Interviewer: The target is UPF0250 protein BPP0168, from Burkholderiales.

Target sequence: MHNIPPEESLIEYPSDFPIKVMGKQHPEFAQTLTEVVLQFDPAFDPASVEMRPSKGGNYMGLTFTVRATSREQLDSLYRALHGHPMVSIVL

Starting nanobody, numbered sequentially along the chain: EVQLVESGGGLVQPGGSLTLSCAASGFTVSTLPMAWYRQAPGKKRELVAYIFTSGKTHYMKSVKGRFTISRDNAKNSVYLQMNSLRAEDTAVYYCAALDFGKPRPYWGQGTLVTVSS

Modelled complex:
Amino acid sequence: MHNIPPEESLIEYPSDFPIKVMGKQHPEFAQTLTEVVLQFDPAFDPASVEMRPSKGGNYMGLTFTVRATSREQLDSLYRALHGHPMVSIVL
Amino acid sequence: EVQLVESGGGLVQPGGSLTLSCAASGFTVSTLPMAWYRQAPGKKRELVAYIFTSGKTHYMKSVKGRFTISRDNAKNSVYLQMNSLRAEDTAVYYCAALDFGKPRPYWGQGTLVTVSS
Repeated sequence: MHNIPPEESLIEYPSDFPIKVMGKQHPEFAQTLTEVVLQFDPAFDPASVEMRPSKGGNYMGLTFTVRATSREQLDSLYRALHGHPMVSIVL
Repeated sequence: EVQLVESGGGLVQPGGSLTLSCAASGFTVSTLPMAWYRQAPGKKRELVAYIFTSGKTHYMKSVKGRFTISRDNAKNSVYLQMNSLRAEDTAVYYCAALDFGKPRPYWGQGTLVTVSS
């Protein structure tokens, strides 16, 4: 599993950085992961979360467009999302 | 039909306090995360405070320690207690209900808060 995009070394800070997360269908999925994002981007707007169910309905995808302020902040957020028990894939 | 109706806005002096109310209908407020947003003239709408379905709260840095979001399930209402108000808090304040299963939040029509001497 790739936790950090290969082009991360080319990112200018600060910037708006989209992070895609996939996990099994769960009614608390979006809210729970939004809480994680807010720990690393306290100004993140929860109304901006994009959610997509899979065609089969067994999975859901979220896109968090975060304000990335440093490589350290972005790496820490990726690790927290990747390590979260509800998360299957971080892109 | 989901409706959110804000009230309690008005004119207040710097250092003053104000309580905003958001009466919800069409859903139970404890079932969705609820938020207060604000929009000052010429600025983008920004998150002020957020309350999770669990009751945990989150605040923007500029208001933390001065503002408190709360929920009263019996009145199906959400509140924003605003203390130590400053001129930069002048804005239209909007109540929002965040249903992540839908592409857009439910929004109220807003209530104006003006902080001036």

All structures and outcomes here are computed, not measured.

What does the nanobody mutant H58I/G101M do?

Designer: The modelled interface deteriorates sharply. H58 lies against target L38 and P42 and hydrogen-bonds to the P42 backbone, whereas isoleucine keeps only L38. In CDR3, M101 reaches target M60, while binder T53 loses its backbone hydrogen bond to target Q31. The starting design remains the parent.

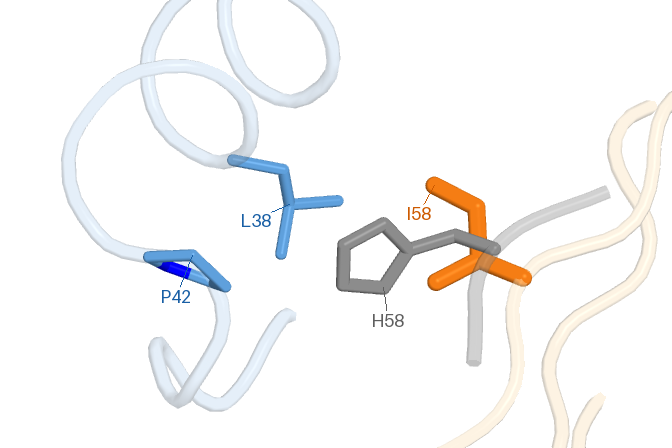
H58I beside target L38 and P42, with the old side chain gray, the new one orange and target residues blue. Dashes in these pictures mark polar contacts in a single prediction; the text follows the consensus of the predictions, so the two can differ.

Interviewer: What about F100Y, in CDR3?

Designer: It is predicted to bind better and becomes the parent. The ring still rests on target A30 and V49, and a hydrogen bond to the target's P46 backbone appears. The added hydroxyl probably anchors a ring that already fits.

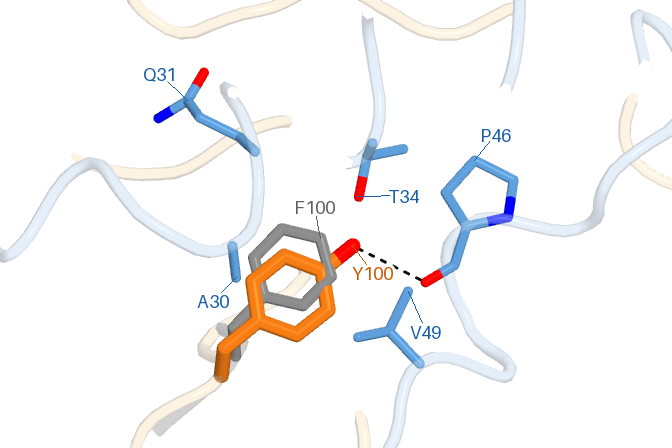
F100Y with target A30, Q31, P46 and V49.

Interviewer: And Y50I/L98I?

Designer: The modelled interface improves, so both replacements carry forward. Both isoleucines keep contact with target P46, although position 98 lets go of target A47. Binder F52 gains target L38. The compact, branched side chains may let neighboring residues settle closer, but neither can be credited alone.

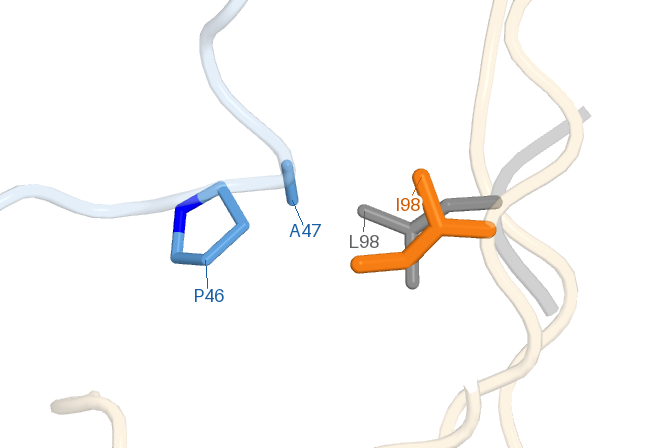
L98I with target P46 and A47.

Interviewer: How does F52Y/Y100L/P105D fare?

Designer: It is computed to be highly unfavorable. The nanobody adopts a different pose, with positions 52 and 100 leaving the target helix around Q31. Y52 now meets target K20 and L91, L100 meets target F17, L74 and Y78, and D105 forms a salt bridge with target R71. Plausible contacts elsewhere need not make up for the original site.

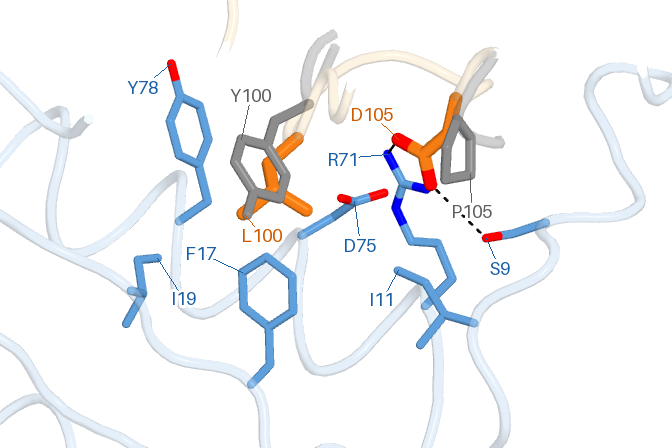
Y100L and P105D near target S9, F17, R71 and Y78, with the old binder laid onto the new pose.

Interviewer: What happens with F52H, in CDR2?

Designer: That replacement is expected to hurt. Phenylalanine spans target Q31, T34, E35 and L38, while the smaller, more polar histidine retains only Q31 and E35. Binder Y100 also loses its bond to target P46. Broad coverage of this helix seems to matter.

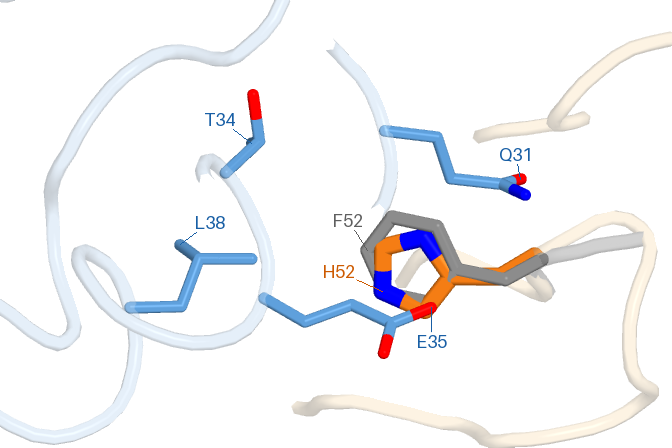
F52H with target Q31, T34, E35 and L38.

Interviewer: And T53L/I98L/Y100N?

Designer: This mutant is predicted to bind worse. L53 gains target E28 but gives up threonine's side-chain hydrogen bond to target Q31, and L98 regains target A47. N100 bonds to the target's P27 backbone in place of all the tyrosine's contacts. Losing the ring is a likely cost, though it is not isolated here.

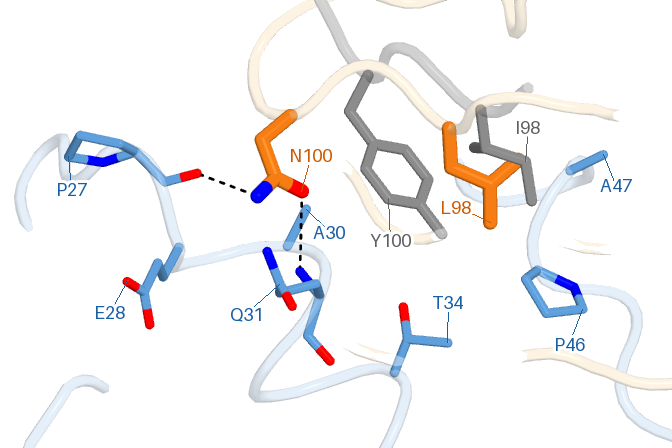
Y100N and I98L with target P27, A30, Q31, P46 and A47.

Interviewer: What does F52Y do by itself?

Designer: The modelled interface deteriorates badly. Like histidine, tyrosine holds target Q31 and E35 but loses T34 and L38. Its hydroxyl may be poorly accommodated against this helix, although the contacts do not explain why the penalty is so large.

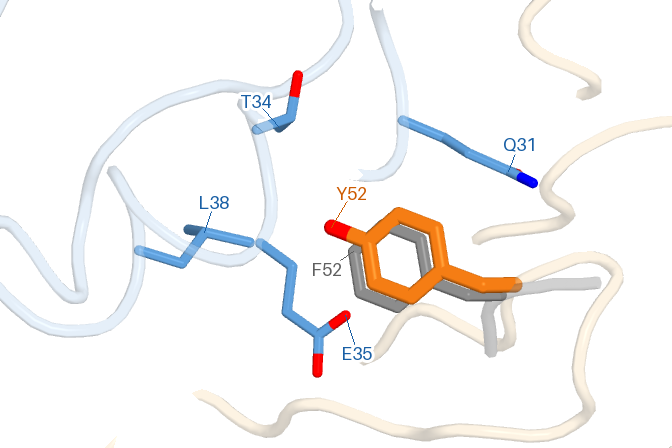
F52Y with target Q31, T34, E35 and L38.

Interviewer: How about P33Q/H58I/Y100L?

Designer: It is expected to hurt greatly. In the parent, P33 of CDR1 rests on target Q31, while H58 and Y100 both hydrogen-bond to the target backbone. The mutant cannot be placed reliably on the target, so there are no new contacts to interpret.

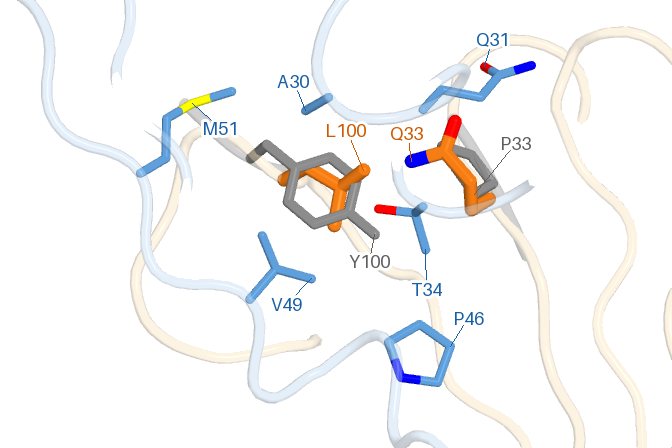
Y100L and P33Q with target A30, Q31, P46 and V49.

Interviewer: What comes of K56R/P103A/P105S?

Designer: The combination is computed to be favorable and becomes the parent. Arginine preserves lysine's salt bridge to target E35. A103 only grazes target M51, and S105 has less contact with target A47 than proline had. Meanwhile binder I98 gains A47 and Y100 gains M51. Removing the prolines may let CDR3 settle, but that cannot be separated from the arginine's effect.

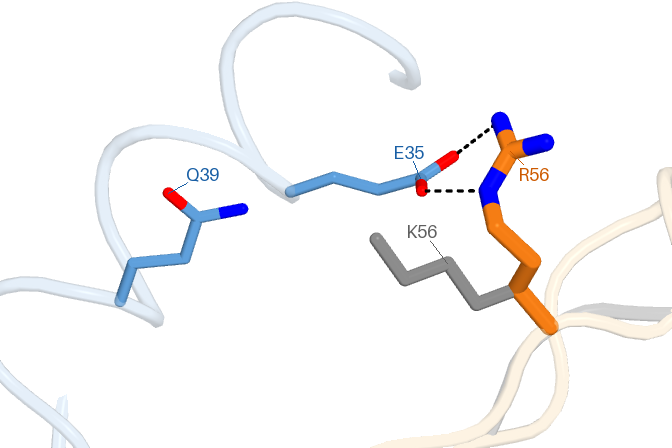
K56R with target E35 and Q39.

Interviewer: And P33T/F52R?

Designer: Predicted binding is far worse. The parent's P33 and F52 both lean on target Q31, with F52 also covering E35 and L38, whereas the mutant has no dependable pose. A flexible, charged side chain may substitute poorly for the ring, and P33T could contribute too.

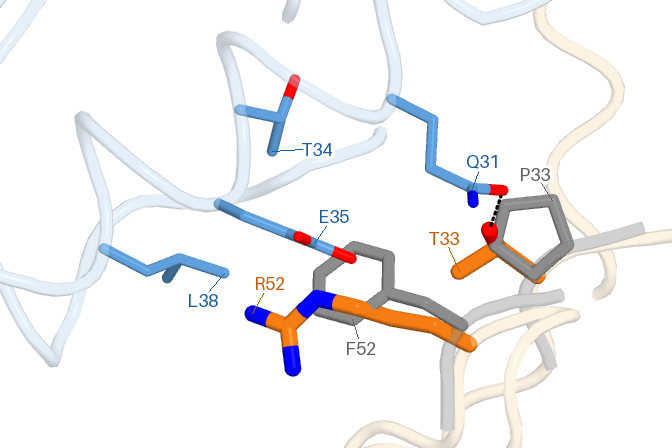
F52R and P33T with target Q31, T34, E35 and L38.

Interviewer: What about I50Y/R56K/Y100F, which restores starting residues?

Designer: The modelled interface deteriorates. Y50 still meets target P46, and K56 still pairs with target E35. F100 keeps the ring's packing but lacks tyrosine's hydrogen bonds to target T34 and the P46 backbone. Binder F52 also loses target L38, and I98 loses P46, so both bonding and fit may suffer.

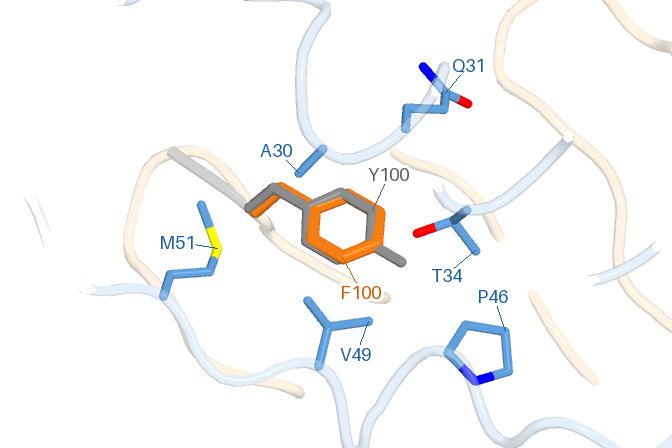
Y100F with target A30, T34, P46, V49 and M51.

Interviewer: How does F52W compare?

Designer: Predicted binding is about the same, and the parent stays. Tryptophan keeps target Q31, E35 and L38 and adds T34, while binder Y100 loses its hydrogen bond to that threonine. There appears to be room for a larger, mostly nonpolar ring, with no net benefit.

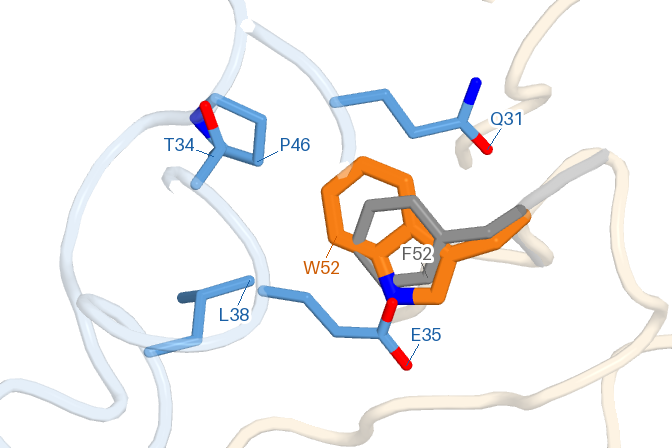
F52W with target Q31, T34, E35 and L38.

Interviewer: And I50Y/I98L/Y100F?

Designer: It is computed to be strongly unfavorable. Positions 50 and 98 keep their partners, but F100 lacks the bonds to target T34 and P46, and binder F52 loses target L38. The larger drop than with I50Y/R56K/Y100F hints that isoleucine's shape matters at 98, though its contacts do not show why.

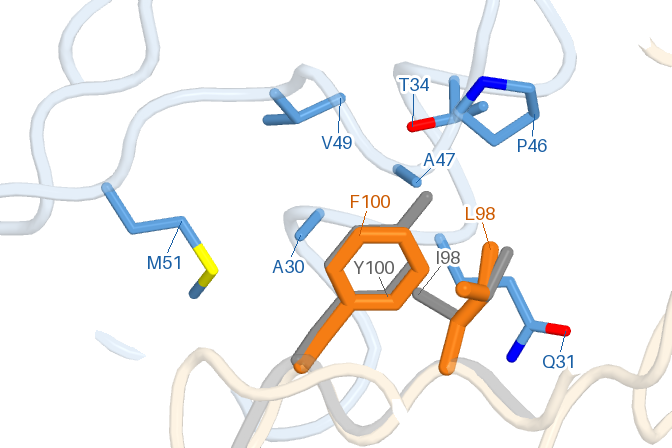
Y100F and I98L with target T34, P46, A47 and V49.

Interviewer: What does H58I do alone?

Designer: The modelled interface is about as good as before, and the parent keeps histidine. Isoleucine retains target L38 and loses P42, including the backbone bond, while binder Y37, R56 and Y100 gain packing. That bond looks dispensable here, which casts suspicion on G101M in the earlier pair, although the parent was different.

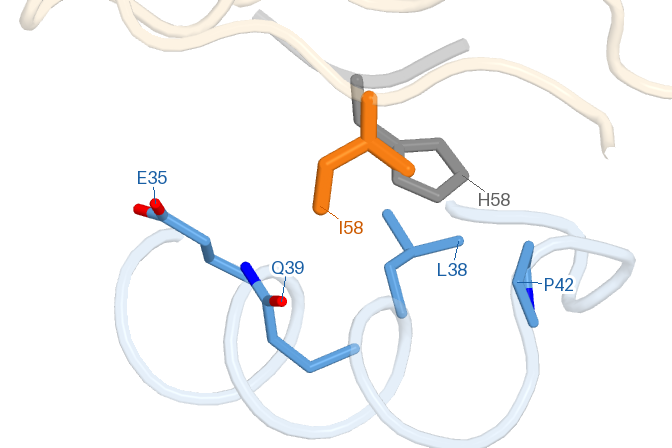
H58I with target E35, L38, Q39 and P42.

Interviewer: What about S54P/Y100T/S105T?

Designer: These replacements are expected to hurt. Position 54 stays at the fringe, and T105 gains packing against target A47 as binder I98 loses it. T100 reaches target A30 and M51 but gives up Q31, V49 and tyrosine's hydrogen bonds. Threonine has a hydroxyl too, but probably lacks the reach.

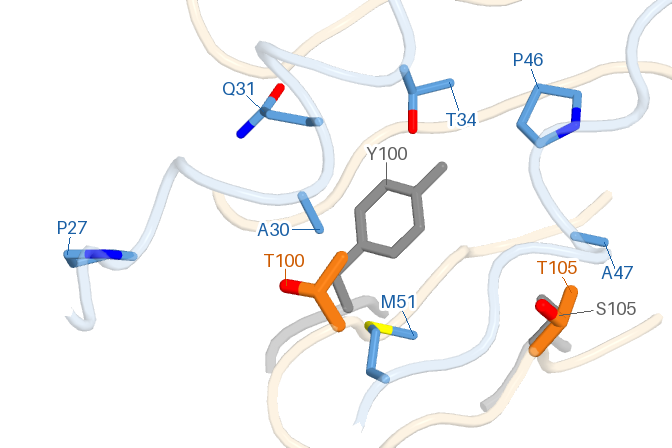
Y100T and S105T with target A30, T34, P46, A47 and M51.

Interviewer: And F52N/H58L/S105Y?

Designer: The mutant is predicted to bind much worse. N52 hydrogen-bonds to target E35 but leaves L38, L58 trades target P42 for E35, and Y105 lies on target A47. The pose shifts, and binder Y100 loses its hydrogen bonds. The new contacts apparently cannot offset that disruption.

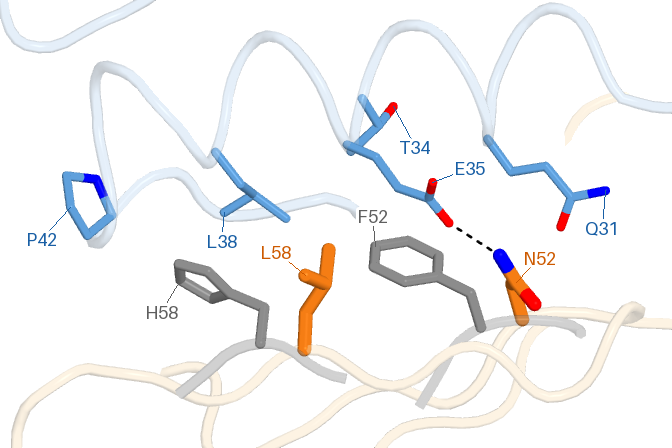
F52N and H58L with target Q31, E35, L38 and P42.

Interviewer: How does P33D/I50L/S105R turn out?

Designer: The modelled interface deteriorates severely. R105 gains hydrogen bonds to the backbone of target A47 and V49, but D33 and L50 only brush target Q31 and P46, respectively, where their predecessors sat snugly. Binder F52, T53 and Y100 lose contacts as well, suggesting that the center loosens despite gains at the edge.

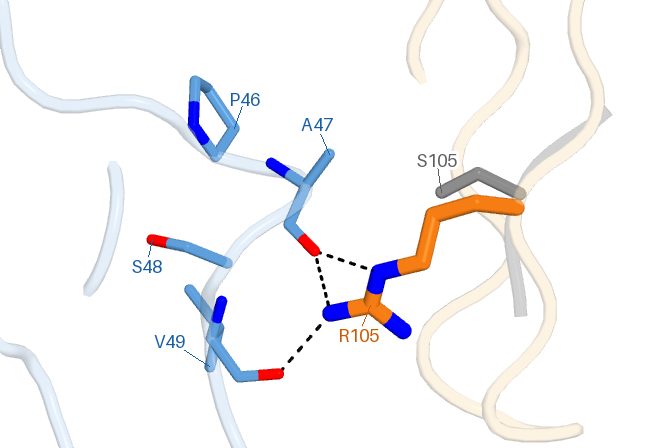
S105R with target P46, A47, S48 and V49.

Interviewer: And R56N?

Designer: It is computed to be roughly neutral, so arginine stays. A hydrogen bond replaces the salt bridge to target E35, and binder F52 gains target T34. A neutral polar partner seems sufficient for this glutamate.

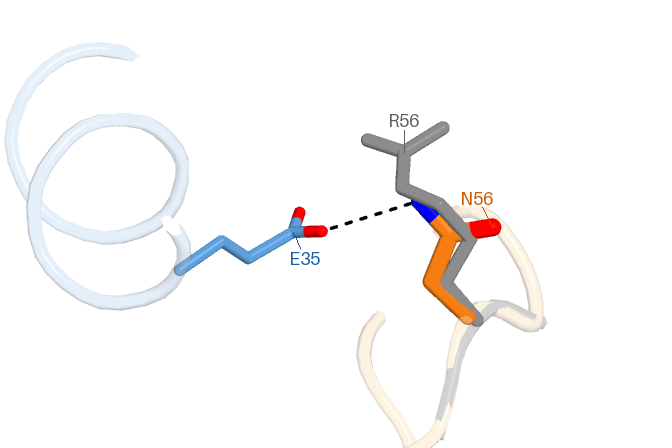
R56N with target E35.

Interviewer: Which design is best overall?

Designer: The one carrying Y50I/K56R/L98I/F100Y/P103A/P105S. It is predicted to bind far better than the start, with a confidently modelled interface.

Its sequence: EVQLVESGGGLVQPGGSLTLSCAASGFTVSTLPMAWYRQAPGKKRELVAIIFTSGRTHYMKSVKGRFTISRDNAKNSVYLQMNSLRAEDTAVYYCAAIDYGKARSYWGQGTLVTVSS

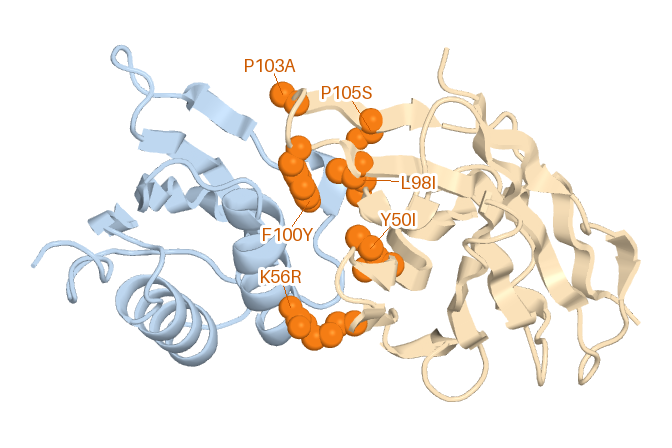
The whole final complex, with the target pale blue, the binder pale orange and side chains that differ from the start as orange spheres.

Interviewer: What does this target want from a binder?

Designer: The predictions favor aromatic anchors at binder positions 52 and 100. At 52, phenylalanine or tryptophan covers the target helix from Q31 to L38. At 100, tyrosine lies against target A30, Q31, V49 and M51 while bonding to T34 and the P46 backbone.

Around them, the favored design has isoleucines at 50 and 98 against target P46, and P33 and T53 against target Q31. Framework Y37 and L47 meet the target's D45 to A47 stretch, though neither is varied. Position 56 accepts a charged or neutral polar partner for target E35, and 58 accepts histidine or isoleucine against target L38. A103 and S105 are favored as part of a set with R56.

The predictions argue against histidine or tyrosine at 52, combinations that remove the ring at 100 or the proline at 33, and trading central packing for peripheral hydrogen bonds. They also favor choosing each ring for its site: the same added hydroxyl is expected to help at 100 and hurt greatly at 52.